Researcher: The target is 4-hydroxybenzoyl-CoA thioesterase from Betaproteobacteria.

Target sequence: MDAKPDHCFEREVLVRFAHCDPAGIVFFPQYLVLFNGLVEDWFNDGLGIGYAHFVGERRCGLPIVKLDCEFKAPSRMGERLMLSLSVSRVGNSSITLQLRASAGGELRVLSTQVLVTTSLDSNKAIAIPEDLRRLL

Starting minibinder: SASEERARELFEERAALAKKMMKIMMQIQAVRMRGDSPENRKEVARLERELARLLRQYRAAIYELAEVKASQ

Here is the predicted structure of the unmutated complex.
Amino acid sequence: MDAKPDHCFEREVLVRFAHCDPAGIVFFPQYLVLFNGLVEDWFNDGLGIGYAHFVGERRCGLPIVKLDCEFKAPSRMGERLMLSLSVSRVGNSSITLQLRASAGGELRVLSTQVLVTTSLDSNKAIAIPEDLRRLL
Amino acid sequence: SASEERARELFEERAALAKKMMKIMMQIQAVRMRGDSPENRKEVARLERELARLLRQYRAAIYELAEVKASQ
């Protein structure tokens, strides 16, 4: 059983027609779109760091440099998924996230993503900004 | 039932293909981050052809599921 961590950021989403293949099951790249939205919501609402400002004005990026994804069970049109995010590791320039989609307590997707804080001006890794680091 | 078992098999096939396709997508990103060059453009094109091949297999599994359901 993949237990949910004690400290996580969560958002419910409705599985919509647009998310699904003709069989009525979520088409897998849509989970990446949903998880990206969760990361942005986490910045904005969880951390209190405006994501659009972080990228556009501060010129900081968070590219994914490693991605693993396990598709445990199908999600169907009309279901409500709980998306959850937790930080499992913080390096000098890297953040490892555990991302989950579940319904009724059943794990549907588990994803591990390593993000690297990057200058969008130089395209090189930078140390995690101190205001972000304090909140991780 | 046989149709329920086949549907589960088709989901597992699609999950495995999705994992492979995500790996290729990460490879494409990595090549593009190295910069724009004729060599890098050729490597991206090769990876995109492999991704397209896997996507066709993924879609075939979707169509097979529709056939299994239509035969019930």
């Amino acid at each position: 059983m993949d237990a949910k961590p004690d400290h996580c950021f969560e958002r419910e989403v409705l599985v919509r027609f647009a998310h699904c293949d003709p069989a009525g099951i979520v088409f897998f790249p849509q989970y990446l779109v949903l998880f990206n939205g969760l990361v942005e919501d986490w910045f904005n609402d969880g951390l209190g760091i405006g994501y659009a400002h972080f990228v556009g004005e501060r010129r900081c990026g968070l590219p994914i440099v490693k991605l693993d994804c396990e598709f445990k069970a199908p999600s169907r049109m009309g279901e409500r998924l709980m998306l959850s995010l937790s930080v499992s590791r913080v390096g000098n320039s890297s953040i490892t996230l555990q991302l989950r989609a579940s319904a009724g307590g059943e794990l549907r997707v588990l994803s591990t993503q390593v993000l690297v804080t990057t200058s969008l001006d130089s395209n090189k890794a930078i140390a995690i900004p101190e205001d972000l680091r304090r909140l991780l | 039932s046989a149709s329920e078992e086949r549907a589960r098999e088709l989901f597992e096939e699609r999950a495995a293909l999705a994992k492979k396709m995500m790996k290729i997508m990460m490879q494409i990103q990595a090549v593009r981050m190295r910069g724009d060059s004729p060599e890098n453009r050729k490597e991206v094109a090769r990876l995109e052809r492999e991704l397209a091949r896997l996507l066709r297999q993924y879609r075939a599994a979707i169509y097979e599921l529709a056939e299994v359901k239509a035969s019930q």

Modeller: However plausible they look, the structures and binding effects here are all computed predictions, not measurements.

Researcher: Say whether K69R in the binder raises predicted binding.

Modeller: It doesn't; predicted binding is flat. K69, on helix 2, sits near the target's R76, and arginine preserves that pairing of positive charges. The starting design remains the current lead.

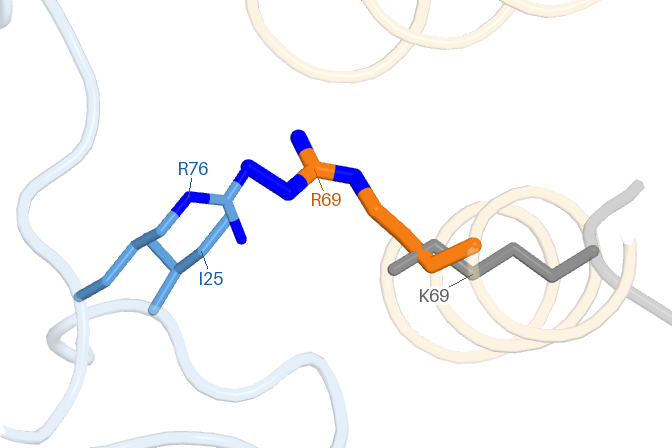
K69R near target I25 and R76, with the old side chain gray, the new one orange and target residues blue. The close-ups each come from a single predicted structure, whose polar contacts are dashed; the discussion ignores those that don't recur across predictions.

Researcher: What is your verdict on A18T+L55Y+Y58L+I62V: a help, a hindrance or neither?

Modeller: A predicted hindrance, so it is dropped. In the current lead, A18 on helix 1 meets target F28 and F71, while L55, Y58 and I62 on helix 2 together cover target F27, F28, D21 and P22. The mutant has no reliable pose, so the cause is unclear.

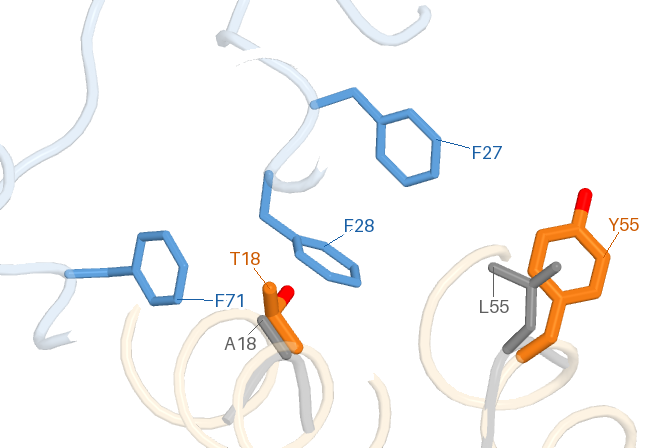
L55Y and A18T laid onto the earlier pose, beside target F27, F28 and F71.

Researcher: Does A15Q+A18G+Y58W+I62R bind more tightly or more loosely than the current lead?

Modeller: Far more loosely, by prediction. Both original alanines lie against target F71. Glutamine and tryptophan add bulk, glycine can loosen a helix, and arginine puts charge at a hydrophobic contact. Any of these might hurt, but the new contacts are uncertain.

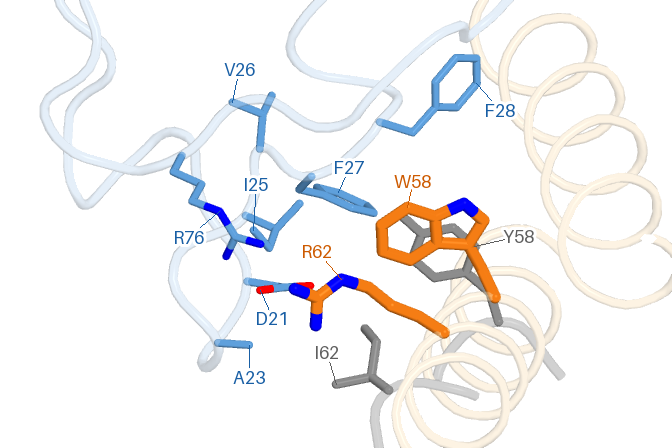
Y58W and I62R among target D21, I25, F27, F28 and R76.

Researcher: Is the A15F mutant a stronger binder than the current lead?

Modeller: No, it is predicted to be far weaker. It cannot be placed with confidence, but binder A15 lies directly against target F71, so I infer there is little room beyond a methyl group.

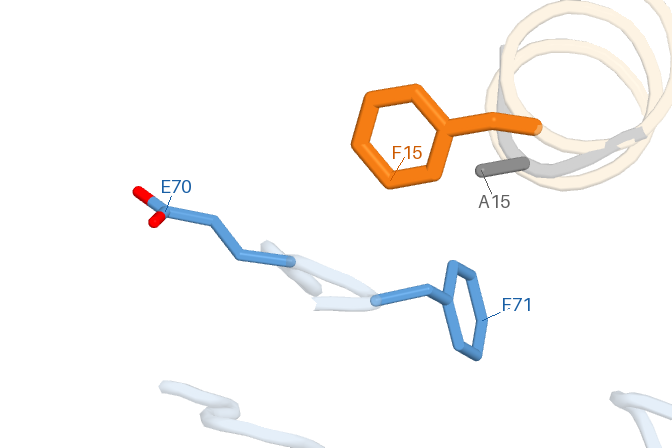
A15F beside target E70 and F71.

Researcher: Is F11K+A15E+M26F+L65P something I'd regret ordering?

Modeller: Probably; predicted binding gets much worse. Binder F11 lies along target F71 to P74, M26 meets target I64, V65 and L67, and L65 grazes target A23. No dependable pose emerges, though charges beside target F71 and a proline in helix 2 are plausible liabilities.

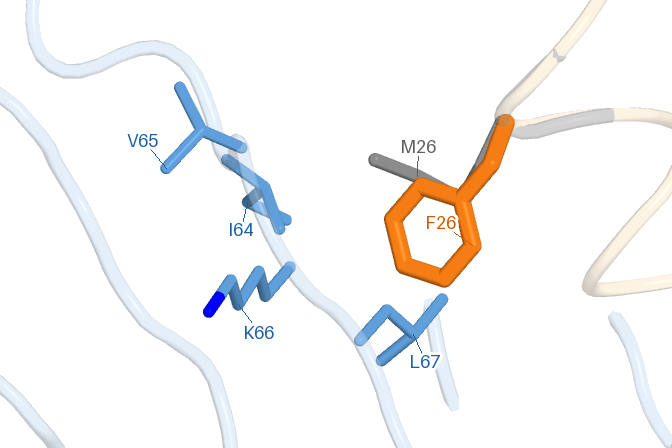
M26F laid onto the earlier pose, beside target I64, V65, K66 and L67.

Researcher: Say whether A7E+R14Y raises binding.

Modeller: It does in the predictions, and this becomes the current lead. On helix 1, position 14 trades a salt bridge with target D21 for contact with target I25 and a hydrogen bond to the backbone of target V26. Position 7 has no stable contact before or after, so tyrosine seems the likelier contributor, though neither substitution is isolated. Binder Y58 gains a hydrogen bond to target D21, and binder Y63 and A66 reach target P22 and A23, while binder Q29 loses its bond to the backbone of target I64.

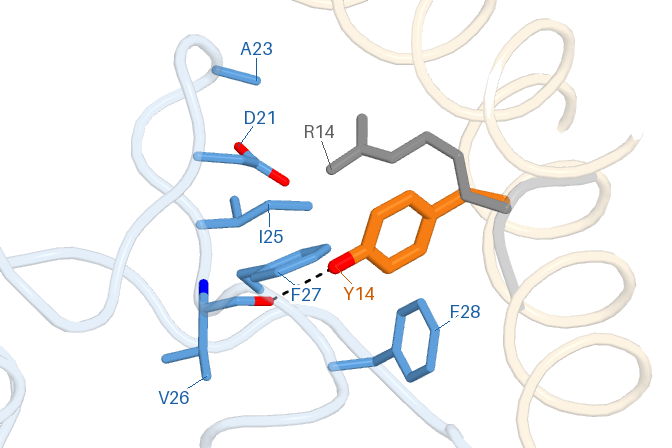
R14Y among target D21, I25, V26 and F28.

Researcher: Is F11I+A18Y+M22W+Y63G a help, a hindrance or neither?

Modeller: A large predicted hindrance. Binder M22, on helix 1, nestles among target F28, L32, L67, C69 and F71. Large rings at 18 and 22 may overfill that hydrophobic patch, while positions 11 and 63 lose rings that touch the target. The pose is too uncertain to confirm this.

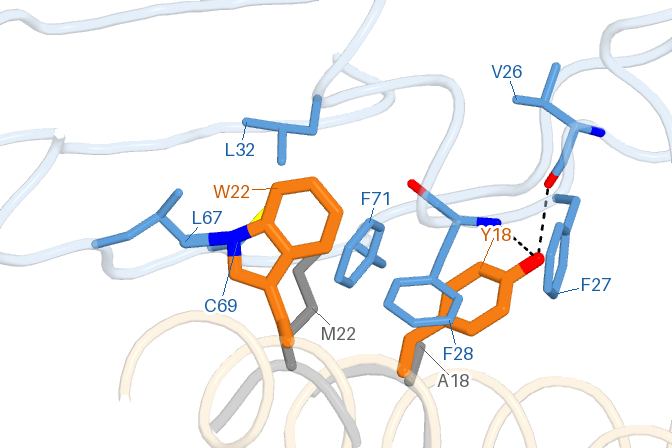
M22W and A18Y among target F28, L32, L67, C69 and F71.

Researcher: Does F11W+A18G+K19Q+I62S bind more tightly or more loosely than the current lead?

Modeller: Much more loosely, as modelled. W11 keeps the old ring's partners, but G18 only brushes target F28 and F71. Q19 exchanges a salt bridge with target E70 for a backbone hydrogen bond at target C69 and contact with F71. S62 hydrogen bonds to target D21 but gives up P22 and A23, and binder Y14 loses its bond to target V26. The new contacts apparently cannot repay those losses.

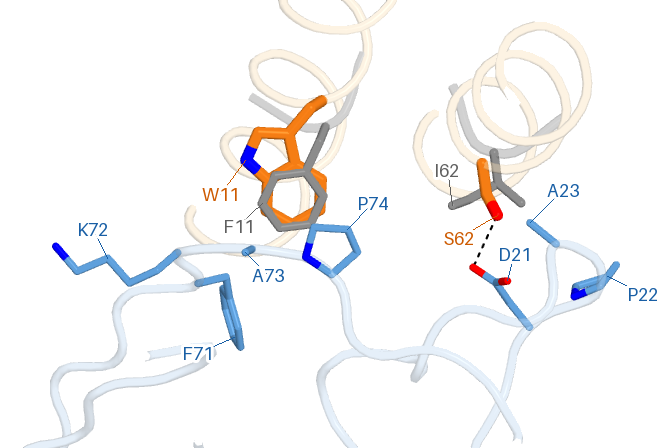
F11W and I62S with target D21 to A23 and F71 to P74.

Researcher: Is Q29A+I62L a stronger binder than the current lead?

Modeller: No, weaker in the predictions. Position 29 loses a marginal touch on target I64. L62 keeps target D21 but loses P22 and A23, and binder Y63 also leaves target P22. Thinner coverage of that loop may be the cost.

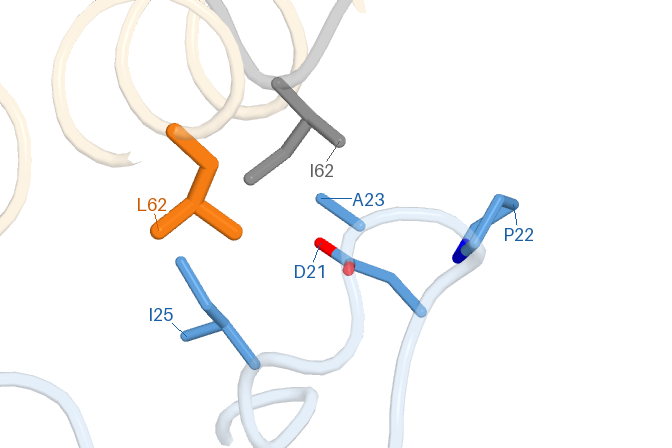
I62L beside target D21, P22, A23 and I25.

Researcher: Would I regret ordering K69R on the current lead?

Modeller: Not really; predicted binding is about unchanged. Arginine now hydrogen bonds to the backbone of target A23 and rests against target R76, but the like charges remain close, perhaps offsetting the gain. The current lead keeps lysine.

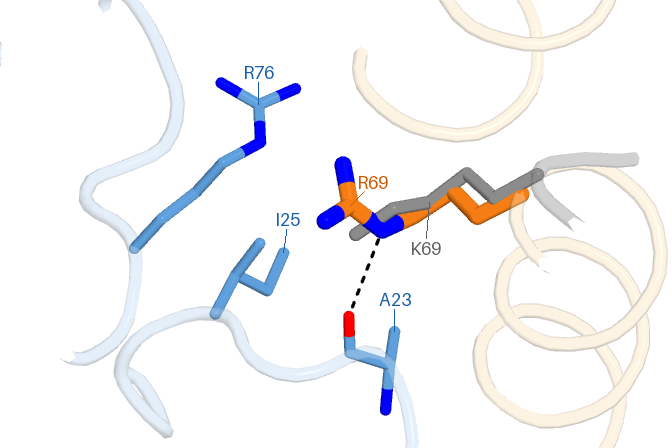
K69R beside target A23, I25 and R76.

Researcher: Say whether M22E+Y58E+L65Y raises binding.

Modeller: It doesn't; it lowers predicted binding sharply. Binder M22 fills the hydrophobic patch, Y58 lies against target F27 and F28 and bonds to D21, and L65 touches target A23. Without a trustworthy pose, I can only suspect that glutamates are costly to bury, with E58 also repelled by target D21.

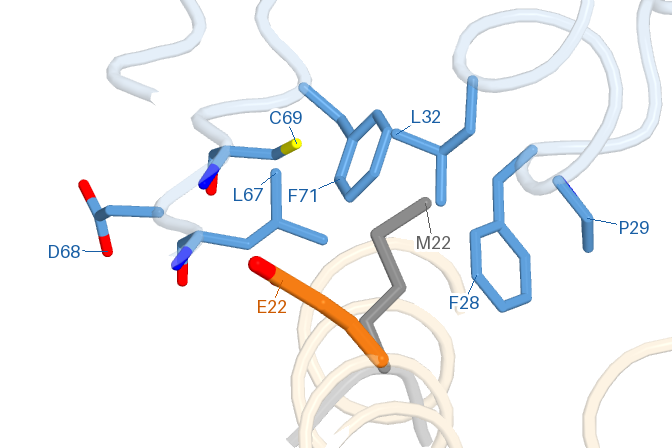
M22E among target F28, L32, L67, C69 and F71.

Researcher: What is your verdict on A30L+M33F+L55F+K69R?

Modeller: A predicted help, and it becomes the current lead. Positions 30, 33 and 55 lack stable contacts beforehand. Now L30 and F33 on helix 1 reach target V65 and N123 respectively, and F55 meets target F27. R69 engages target A23 and R76, while binder M22 loses target C69. Since K69R alone is neutral, the wider hydrophobic coverage probably matters more.

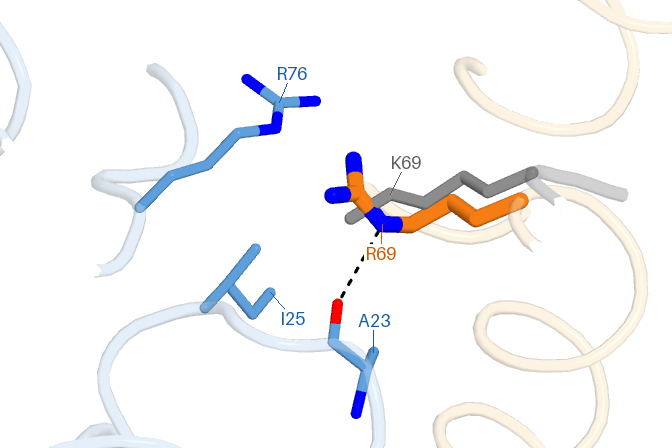
K69R with target A23, I25 and R76.

Researcher: Does Y58F+A61I+I62M bind more tightly or more loosely than the current lead?

Modeller: More tightly, by prediction, so all three carry forward. F58 keeps target F27 and F28 but lacks the hydroxyl that bonds to target D21. Binder Y14 takes over that partner, releasing the backbone of target V26 and F28. M62 holds target D21 and P22 but not A23, and position 61 stays off the target. These contacts don't clearly explain the gain.

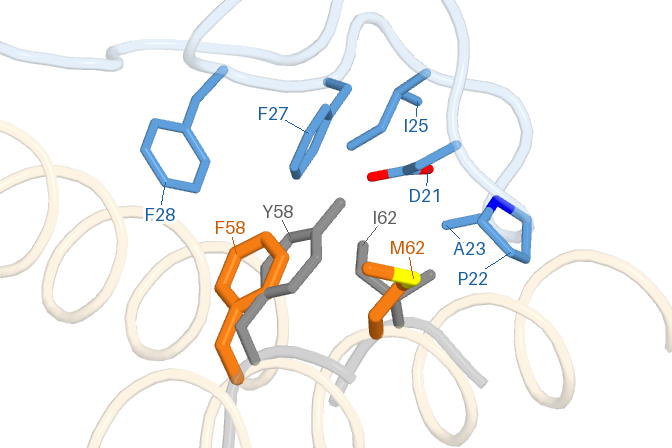
I62M and Y58F among target D21, P22, A23, F27 and F28.

Researcher: Is E7R+M21F+M22A+A66S a stronger binder than the current lead?

Modeller: No, it is computed to be far weaker. In the current lead, E7 forms a salt bridge with target R76, both methionines touch target F28, and A66 meets target A23. The mutant's placement is unreliable, but R7 could repel target R76 and A22 could leave the hydrophobic patch unfilled.

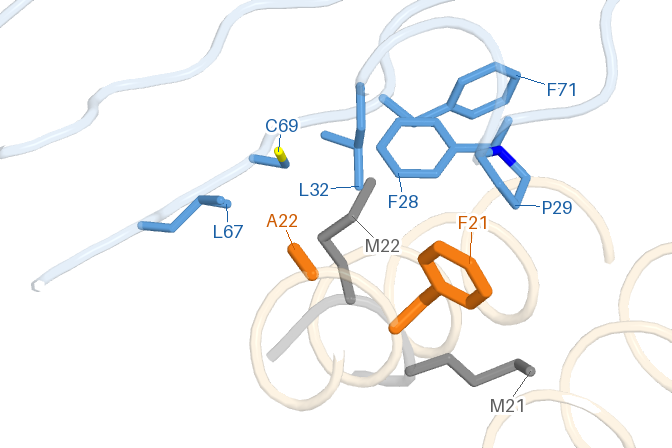
M22A and M21F among target F28, P29, L32, L67 and F71.

Researcher: Is A15I+L65Y something I'd regret ordering?

Modeller: Probably; expected binding gets far worse. I15 still touches target F71, and position 65 shifts from target A23 to I25. Binder F11 loses both target I25 and F71, and binder Y14 switches its hydrogen bond from target D21 to V26. The larger side chains may be crowding F11 out.

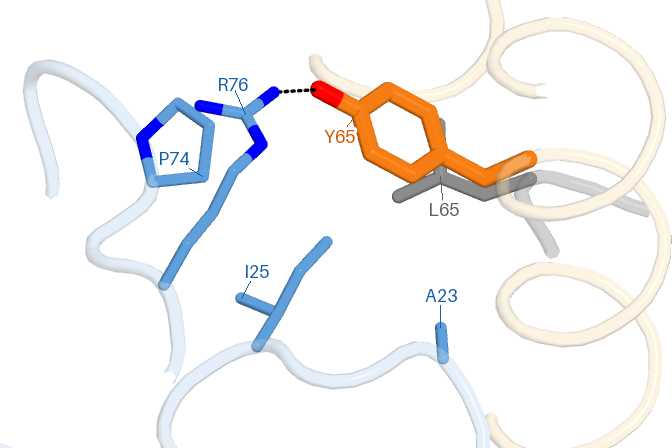
L65Y beside target A23, I25, P74 and R76.

Researcher: Say whether E13Q raises binding.

Modeller: It doesn't; modelled binding is flat. Neither side chain at this helix 1 position makes lasting contact with the target, and the current lead keeps E13.

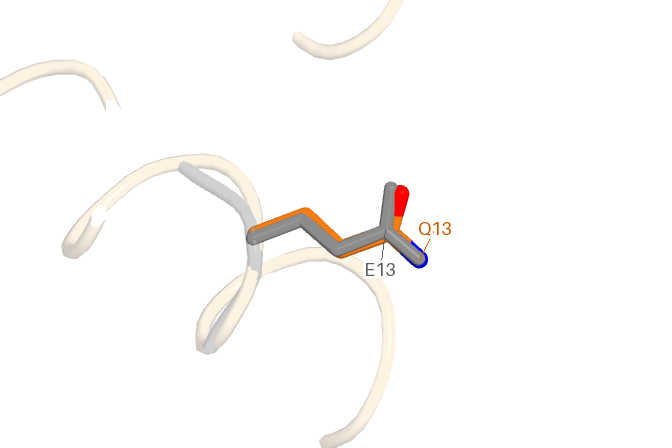
E13Q, with no target residue close enough to draw.

Researcher: Is M26A a help, a hindrance or neither?

Modeller: A predicted help, making this the current lead. Alanine keeps target L67 and gives up I64, while binder M22, K23 and F33 gain contact with target C69, D68 and P63 respectively. A smaller side chain may let helix 1 settle closer to the target's strand.

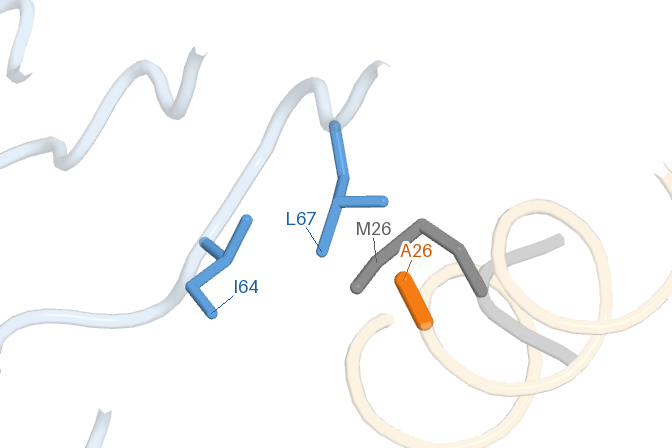
M26A beside target I64 and L67.

Researcher: Does E7D bind more tightly or more loosely than the current lead?

Modeller: Neither; it is predicted to bind about as well, so E7 stays. The shorter aspartate loses the salt bridge with target R76, and binder F11 loses target F71, suggesting neither contact is essential here.

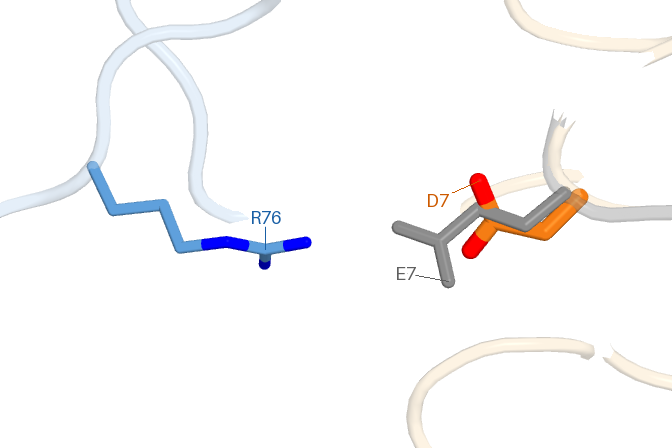
E7D near target R76.

Researcher: Which design is best overall?

Modeller: The one carrying A7E+R14Y+M26A+A30L+M33F+L55F+Y58F+A61I+I62M+K69R. It is predicted to bind far better than the start, with a confidently modelled interface.

Its sequence: SASEERERELFEEYAALAKKMMKIMAQIQLVRFRGDSPENRKEVARLERELARLFRQFRAIMYELAEVRASQ

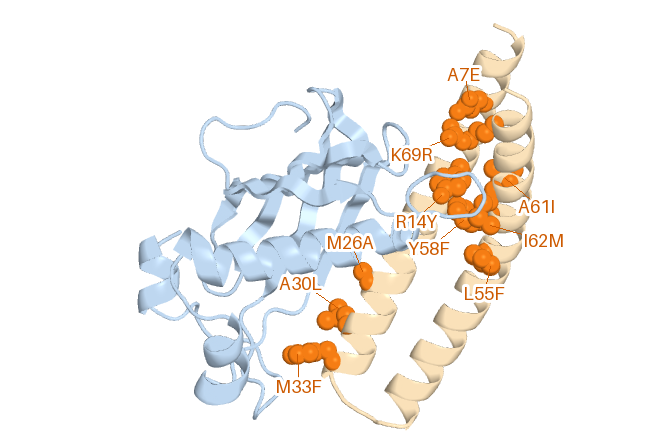
The whole final complex, with the target pale blue, the binder pale orange and side chains that differ from the start as orange spheres.

Researcher: What does this target want from a binder?

Modeller: The predictions favor a hydrophobic helix 1 face with large and small side chains in particular places. Flexible M22 fills the patch around target F28, L32, L67 and F71, and aromatic F11 lies along target F71 to P74. Alanine suits binder positions 15, 18 and 26, with single substitutions supporting this at 15 and 26. Binder L30 and F33 extend the face to target V65, P63, T118 and L120, while binder K19 and K23 supply positive charge beside target D68 and E70.

Along the target's stretch from D21 to F28, they favor a tyrosine at binder position 14 that both packs and hydrogen bonds, phenylalanines at 55 and 58 against target F27, and M62 and Y63 covering target P22. The substitutions there come in groups, so individual credit is uncertain.

K69R, E13Q and E7D each make little predicted difference. The predictions argue against bulk at binder position 15 and, from combined substitutions only, against replacing F11, A18 or M22, putting charge into the hydrophobic face, or introducing glycine or proline into the helices.